Designing a minibinder against Vibrio cholerae CueR

The target was the HTH-type transcriptional regulator CueR from Vibrio cholerae serotype O1: MNISQIAKLTSLTAKSIRLYEEKGLIIPPLRSESGYRTYTQQHVDDLLLIARCRRVGFSLDECKAMLTLANDPNRTSAAVRARAQEKWQEISRKLSELTMIKQQLEEWIASCPGDQGSDCPIIEQLKGHCCSNNKTKTP

The starting minibinder had 89 residues: GLDEAKVKALSEKEKRKVGVDVTSKDFKAYAKDPKAAEKLMEHARIFIKVFEDNPEIANAYKEMLSLLENGGSFKEIDDAFDDVVGVLQ

Predicted complex (target, then binder):
């Protein structure tokens, strides 16, 4: 099948398929006698796997490793699970970090009067002035 | 060579086959010697007119022609050639 046919079958752009070839994620396609690239069912299966891994947040290198496991008849479910768990832990850390950042911003926003004046506890905190963010003692 | 009026008179299946055969021959010549680009461009302009009622095919030829006219890399033109064949078949 040609580039247009495999792009339709995988719901990928021709540009993405060429990128994955250049990065070594798929076996380079053979050339027809007419000189254009020809793709196989194995290319379809590998590209679909790559697309699914990318949607979950795997890097191209991680997709390459997962593809190697997927095509290994001696793979274990433990090896596959371990890679998924590593990604899960990475995502969990990022969520925790984003939660802490959001919490800090909530505290800064709550402490700032949001008026036309120049006094801003957010700026004081950014300048490194400790414990200067409270303008009033009353609730 | 290639005669626009004679090609336009062919069936759609025959036009597409001529497109693949001529474009592939021209591209192989260009791949061996970049000075052969003139023939590839000349025939691309003819196929744009032959396929004027099929925007997918005409646009693929226009993209390859634009790369050839504007000093596109061999890789860009090779990829555009694959795209032309992809829409013809």
């Amino acid at each position: 099948m040609n580039i247009s046919q495999i792009a339709k079958l995988t719901s990928l752009t021709a540009k993405s398929i060429r990128l994955y070839e250049e990065k070594g994620l798929i076996i380079p396609p053979l050339r027809s006698e007419s000189g254009y690239r020809t793709y196989t069912q194995q290319h379809v299966d590998d590209l679909l796997l790559i697309a699914r891994c990318r949607r979950v947040g795997f890097s191209l290198d991680e997709c390459k490793a997962m593809l190697t496991l997927a095509n290994d008849p001696n793979r274990t479910s433990a090896a596959v699970r371990a890679r998924a768990q590593e990604k899960w832990q990475e995502i969990s850390r990022k969520l925790s970090e984003l939660t802490m950042i959001k919490q800090q911003l909530e505290e800064w926003i709550a402490s700032c009067p949001g008026d036309q004046g120049s006094d801003c506890p957010i700026i004081e905190q950014l300048k490194g002035h400790c414990c200067s963010n409270n303008k009033t003692k009353t609730p | 060579g290639l005669d626009e009026a004679k090609v336009k008179a062919l069936s759609e299946k025959e036009k597409r086959k001529v497109g693949v055969d001529v474009t592939s021959k021209d591209f192989k010549a260009y791949a061996k010697d970049p000075k052969a680009a003139e023939k590839l461009m000349e025939h691309a302009r003819i196929f744009i007119k032959v396929f004027e009622d099929n925007p997918e095919i005409a646009n693929a030829y226009k993209e390859m022609l634009s790369l050839l006219e504007n000093g596109g890399s061999f890789k860009e033109i090779d990829d555009a050639f694959d795209d032309v064949v992809g829409v013809l078949q």

The site combined the target's N-terminus, a helix bearing Arg18, and a loop stretch from Arg31 to Tyr39. On binder helix 5, Asp78, Asp79, Asp82 and Asp83 formed salt bridges with target arginines, while Phe81 and Val85 lay against target Tyr36. Binder helix 2 met the loop at target Glu33 and Ser34.

All structures and binding outcomes here were computed, not measured. Each candidate was built from and compared with the incumbent, the best design up to that point.

1. With proline in place of Ser24 on binder helix 2, predicted binding weakened. Proline touched target Glu33 as well as Ser34, but binder Lys28 lost its contact with Ser34 and its hydrogen bond to the Glu33 backbone. Proline lacks a backbone NH and may have disturbed the helix.

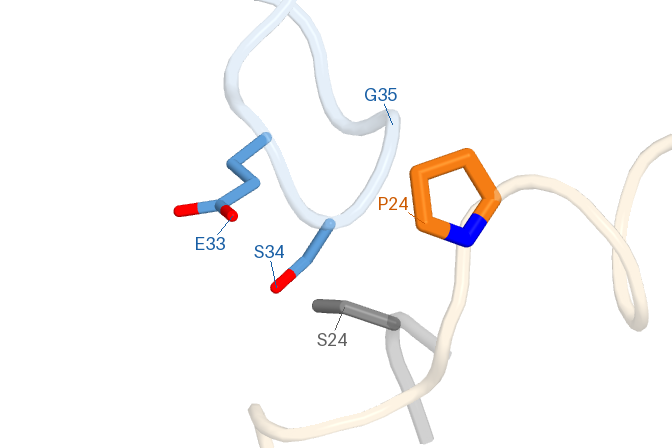
Proline (orange) in place of Ser24 (gray) is shown with target Glu33, Ser34 and Gly35 (blue), the old binder overlaid on the new pose. Each close-up shows one of several predicted models, with close polar atoms joined by dashes; the discussion ignores those that don't recur across predictions.

2. This candidate had asparagine in place of Lys28, glutamate in place of Lys75 and serine in place of Asp82. It was predicted to be much the weaker binder and had no reliable pose. Binder Lys75 had made no steady contact, but Lys28 had held the target loop, and Asp82 had bound both the backbone and side chain of target Arg37. Either loss could have mattered.

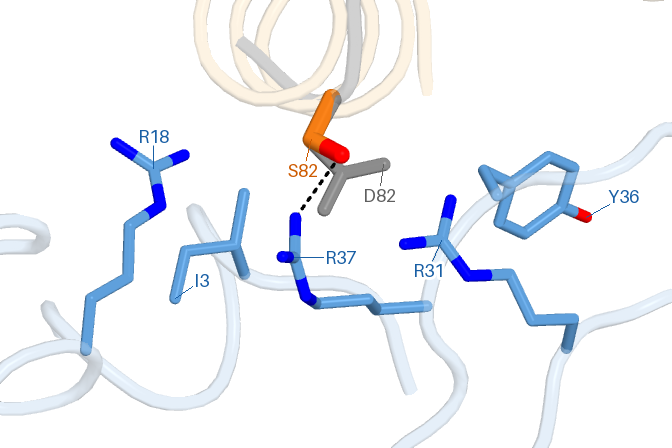
Serine in place of Asp82 is shown with target Arg18, Arg31, Tyr36 and Arg37.

3. Computationally, the binder carrying tyrosine in place of Phe81 bound comparably to the incumbent. The ring still rested on target Gly35 and Tyr36 and added a hydrogen bond to the Ser34 backbone, perhaps only repaying the cost of desolvating a hydroxyl. The starting design stayed.

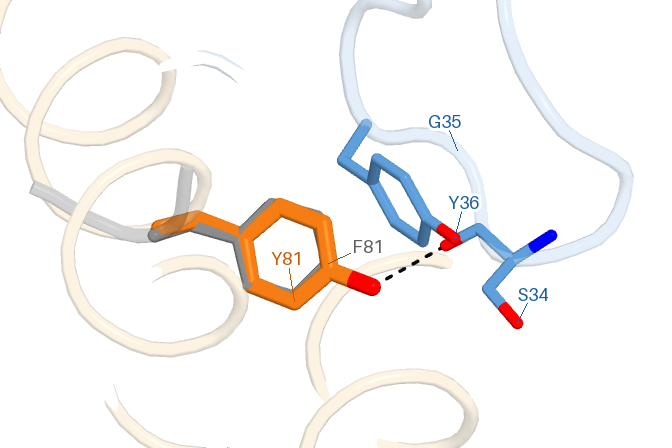
Tyrosine in place of Phe81 is shown with target Ser34, Gly35 and Tyr36.

4. My read of the prediction for tryptophan in place of Val85 was a probable large loss in affinity. Valine had sat against target Tyr36, and the candidate had no dependable placement, suggesting too little room for an indole.

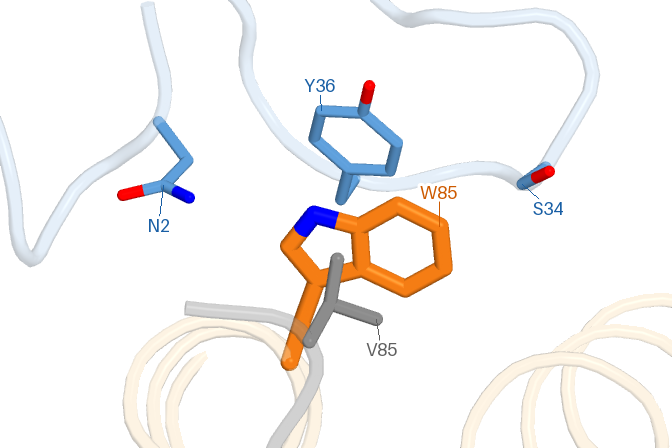
Tryptophan in place of Val85 is shown with target Asn2, Ser34 and Tyr36.

5. Against the incumbent, alanine in place of Ser24, lysine in place of Glu42 and serine in place of Asp82 were together modelled as far weaker. No convincing pose emerged. Binder Ser24 had touched target Ser34, while Glu42 on helix 3 had no steady partner. Losing Asp82's grip on target Arg37, as in candidate 2, was the likeliest cause, though it was not isolated.

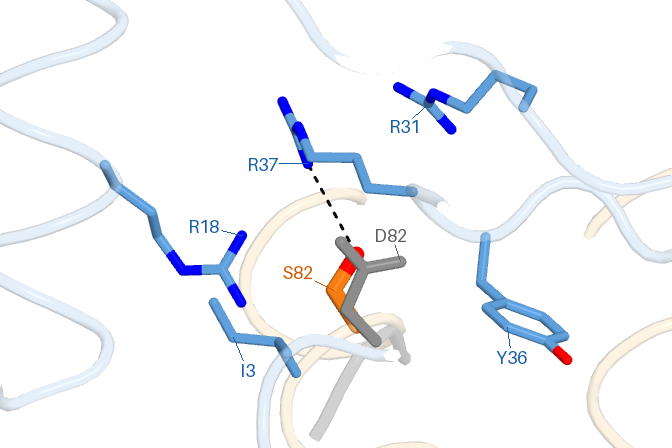
Serine in place of Asp82 is shown with target Ile3, Tyr36 and Arg37.

6. With tryptophan in place of Asp79 on helix 5, predicted binding improved. Aspartate had formed salt bridges with target Arg18 and Arg37, whereas tryptophan lay against both and reached Ile3 and Glu21. Binder Asp83 also lost its bridge to Arg18. Covering long side chains with a broad ring was apparently worth more than those charge pairs. This became the incumbent.

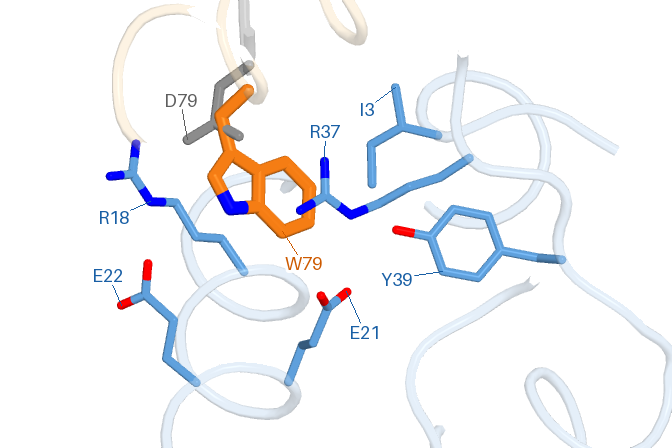
Tryptophan in place of Asp79 is shown with target Ile3, Arg18, Glu21 and Arg37.

7. The candidate with threonine in place of Gly86 on helix 5 was predicted to be the weaker binder. Glycine had only grazed target Asn2 and Ser4. Threonine reached target Ile3, but binder Trp79 lost that same contact and binder Gln89 lost its hydrogen bond to Asn2. Despite gains elsewhere, the added bulk seemed to unsettle this corner.

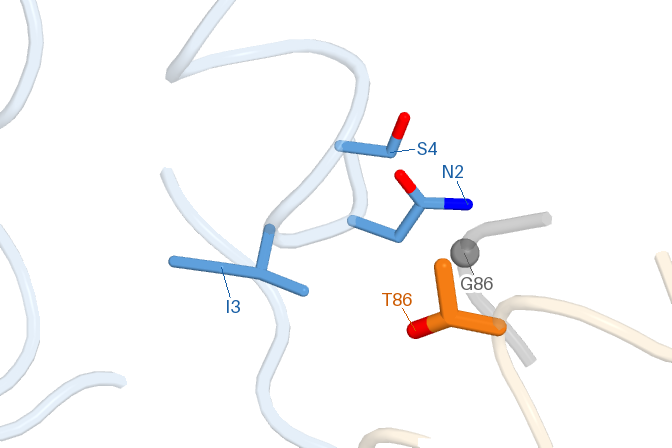
Threonine in place of Gly86 is shown with target Asn2, Ile3 and Ser4.

8. Computationally, the binder carrying alanine in place of Ser24 bound slightly more favorably than the incumbent. Both residues touched target Ser34, so the contacts did not explain the gain, though alanine's preference for helices might. Ala24 was carried forward with Trp79.

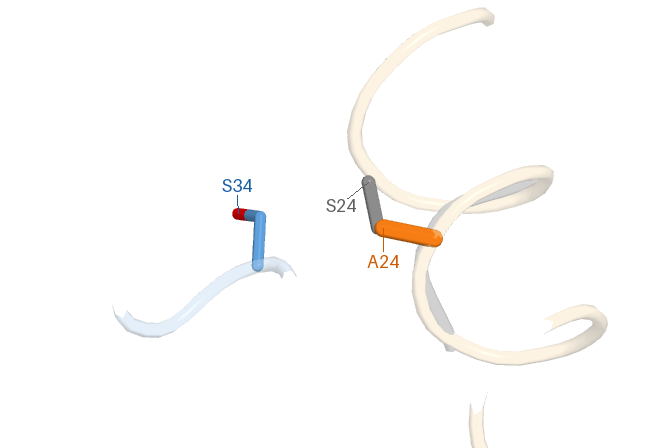
Alanine in place of Ser24 is shown with target Ser34.

9. For aspartate in place of Lys28, tyrosine in place of Asp78 and leucine in place of Val85, I read the prediction as a probable large loss in affinity. The pose was uncertain. The changes removed the charge paired with target Arg31 and Arg37, put an acid where lysine had met target Glu33, and enlarged a neighbor of target Tyr36. Any of these could have contributed.

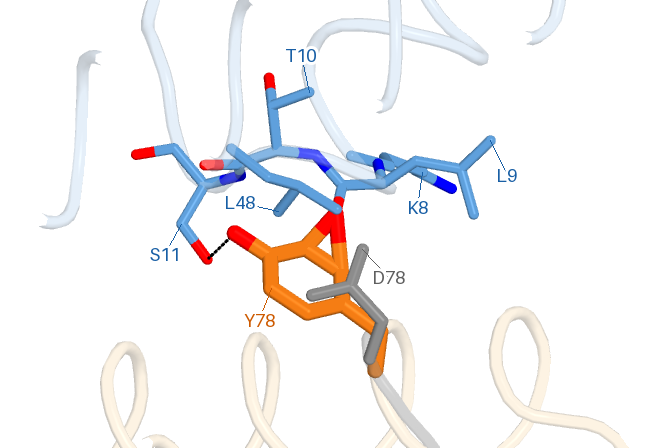
Tyrosine in place of Asp78 is shown with target Lys8, Leu9, Thr10, Ser11 and Leu48, the old binder overlaid on the new pose.

10. Against the incumbent, aspartate in place of Trp79 was modelled as weaker. The original salt bridges returned, including that from binder Asp83 to target Arg18, but the ring's wider coverage was gone. This supported the inference that packing mattered more than charge here.

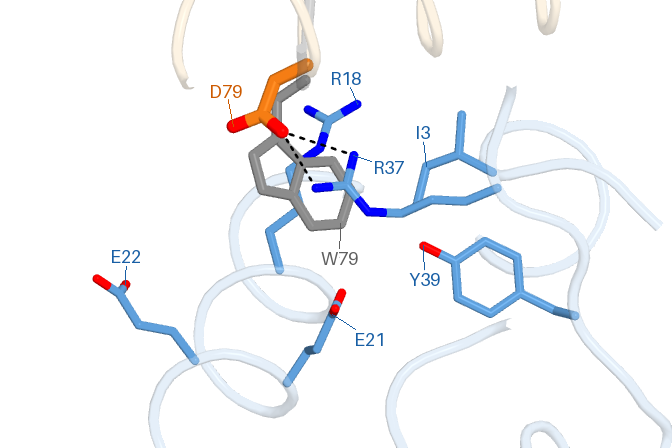
Aspartate in place of Trp79 is shown with target Ile3, Arg18, Glu21 and Arg37.

11. With threonine in place of Gly86, now alongside Ala24, predicted binding weakened sharply. Threonine again met target Ile3, and binder Gln89 again let go of target Asn2. New salt bridges elsewhere did not compensate, and the contacts left the larger penalty unexplained.

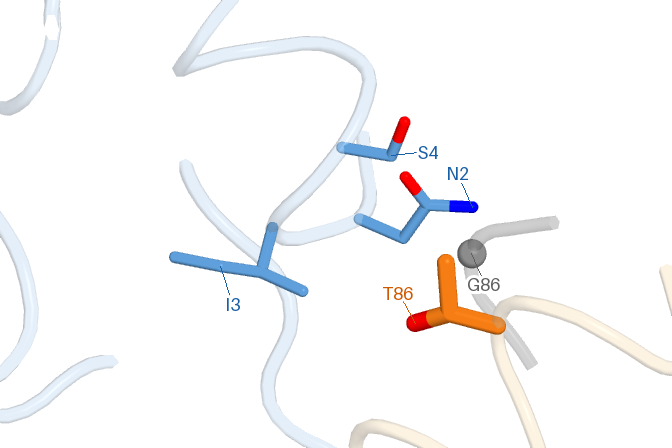
Threonine in place of Gly86 is shown with target Asn2, Ile3 and Ser4.

12. The candidate built with alanine in place of Val85 was the weaker binder by prediction. Alanine still touched target Tyr36, but binder Lys28 lost the target loop and binder Gln89 lost target Asn2. Given the tryptophan result, valine's intermediate size may have helped seat the helix.

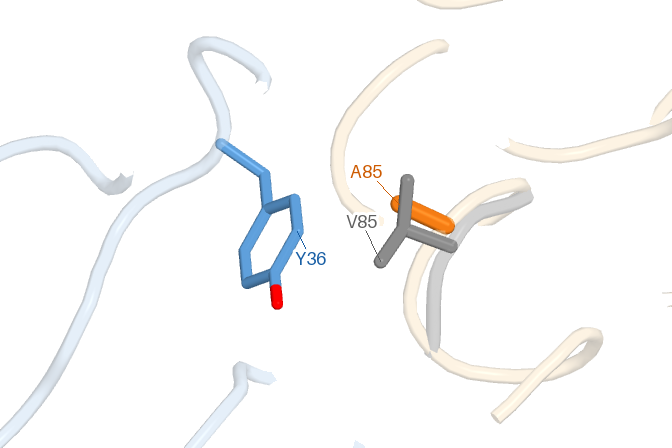
Alanine in place of Val85 is shown with target Tyr36.

13. Computationally, the binder carrying asparagine in place of Ala24, threonine in place of Asp78 and aspartate in place of Gly86 bound far less favorably. It could not be placed with confidence. As in candidate 9, the acid bridging target Arg31 and Arg37 was gone, but two small interface residues had also grown, so the cause remained open.

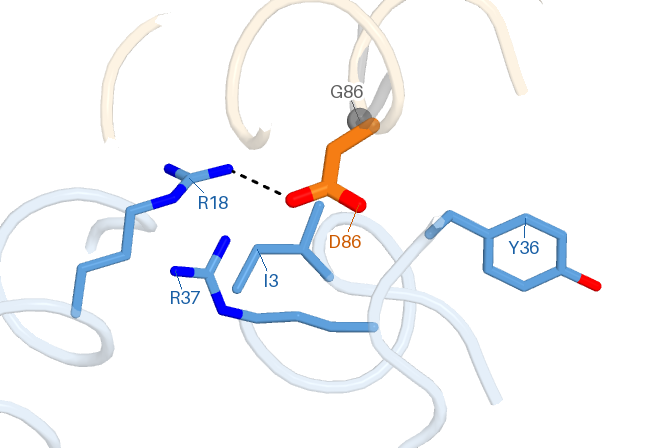
Aspartate in place of Gly86 is shown with target Ile3, Arg18, Tyr36 and Arg37, the old binder overlaid on the new pose.

14. My read on tyrosine in place of Gln89, the binder's C-terminal residue, was a probable loss in predicted affinity. Glutamine had hydrogen bonded to target Asn2 and Tyr36. Tyrosine bonded to and leaned on Tyr36 but gave up Asn2, suggesting that the flexible amide suited this edge better.

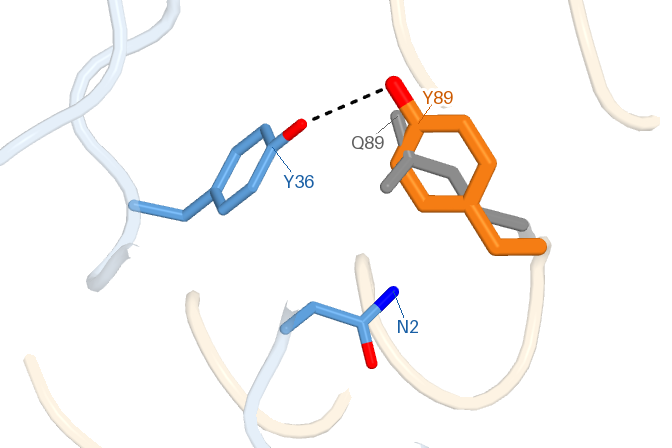
Tyrosine in place of Gln89 is shown with target Asn2 and Tyr36.

15. Against the incumbent, asparagine in place of Ala24 was modelled as far weaker. It added a hydrogen bond to target Ser34, but binder Lys28 lost target Glu33 and Ser34, and binder Trp79 lost target Ile3. The larger polar side chain probably made its bond at the expense of the surrounding fit.

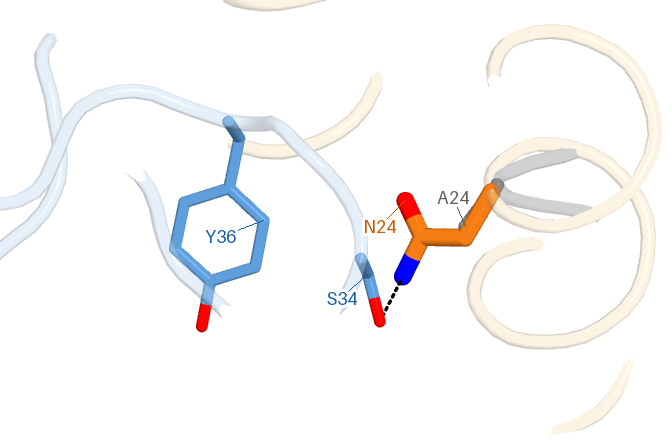
Asparagine in place of Ala24 is shown with target Ser34 and Tyr36.

16. With glutamate in place of Ala5, phenylalanine in place of Val20 and tyrosine in place of Phe81, predicted binding improved. Position 5, on helix 1, made no steady contact either way. On helix 2, Phe20 reached target Ser34 and Tyr36, where valine had lacked a steady partner. Tyr81 kept its ring contacts, touched Ser34 and hydrogen bonded to its backbone. Binder Ala24 lost Ser34, and binder Gln89 lost Tyr36. Since Tyr81 alone had made little difference earlier, Phe20 or the aromatic pair plausibly helped, but neither was isolated. All three changes entered the incumbent.

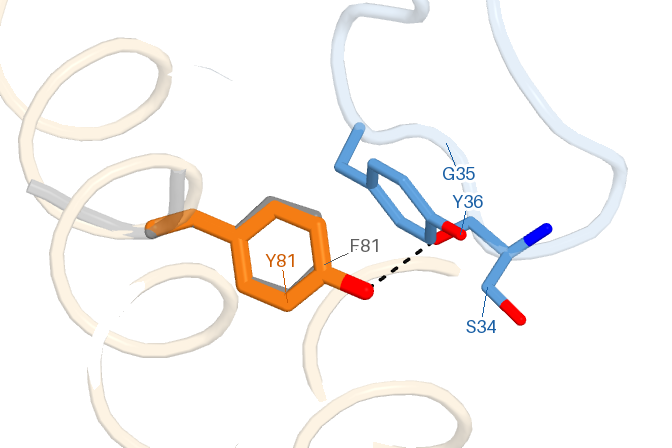
Tyrosine in place of Phe81 is shown with target Ser34, Gly35 and Tyr36.

17. This candidate had aspartate in place of Phe47, aspartate in place of Trp79 and phenylalanine in place of Tyr81. It was predicted to be the weaker binder. Asp79 traded ring packing for salt bridges and sat near the like charge of target Glu22, while binder Lys75 approached target Arg37. Phe81 lost target Ser34. Position 47 on helix 3 had no steady target contact, although an effect on the fold was possible.

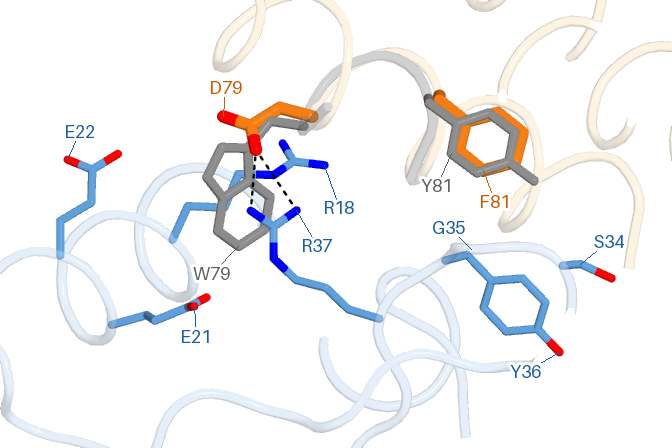
Aspartate in place of Trp79 and phenylalanine in place of Tyr81 are shown with target Arg18, Glu22, Ser34, Tyr36 and Arg37.

18. Computationally, the binder carrying asparagine in place of Ala9, aspartate in place of Trp79 and phenylalanine in place of Tyr81 bound less favorably than the incumbent. Position 9 on helix 1 made no steady contact. The tryptophan packing and the hydrogen bond to target Ser34 again disappeared, and the same like charges drew close, pointing to the shared reversions as the likely cause.

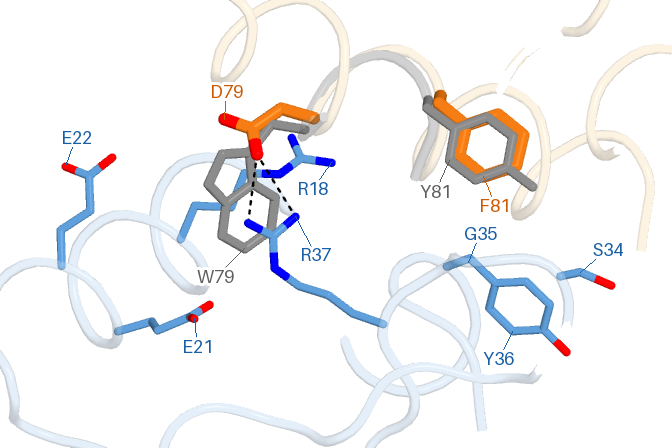
Aspartate in place of Trp79 and phenylalanine in place of Tyr81 are shown with target Arg18, Glu21, Glu22, Ser34 and Arg37.

Candidate 16 was the best overall, predicted to bind far better than the start and with a confidently modelled interface. It carried Glu5, Phe20, Ala24, Trp79 and Tyr81: GLDEEKVKALSEKEKRKVGFDVTAKDFKAYAKDPKAAEKLMEHARIFIKVFEDNPEIANAYKEMLSLLENGGSFKEIDWAYDDVVGVLQ

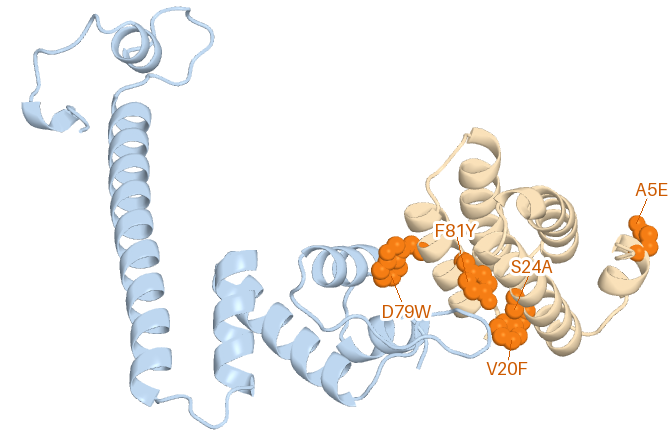
The final complex is shown with the target pale blue, the binder pale orange and side chains that differ from the start as orange spheres.

The predictions favored a binder whose helix 5 combined acids with aromatic rings. Asp78 paired with target Arg31 and Arg37, and Asp82 held Arg37, although both were only ever replaced alongside other changes. Position 79 did better with tryptophan across target Arg18, Glu21 and Arg37 than with another acid. The target loop from Ser34 to Tyr36 suited aromatics at binder positions 20 and 81, valine at 85 and alanine at 24. At the edges, binder Lys28 bonded to the target's Glu33 backbone and binder Gln89 to target Asn2.

The predictions disfavored proline or asparagine at binder position 24, tryptophan or alanine at 85, threonine at 86, tyrosine at 89, and every combination that removed Asp78 or Asp82. An added hydrogen bond or salt bridge did not rescue predicted binding when those edge contacts were lost.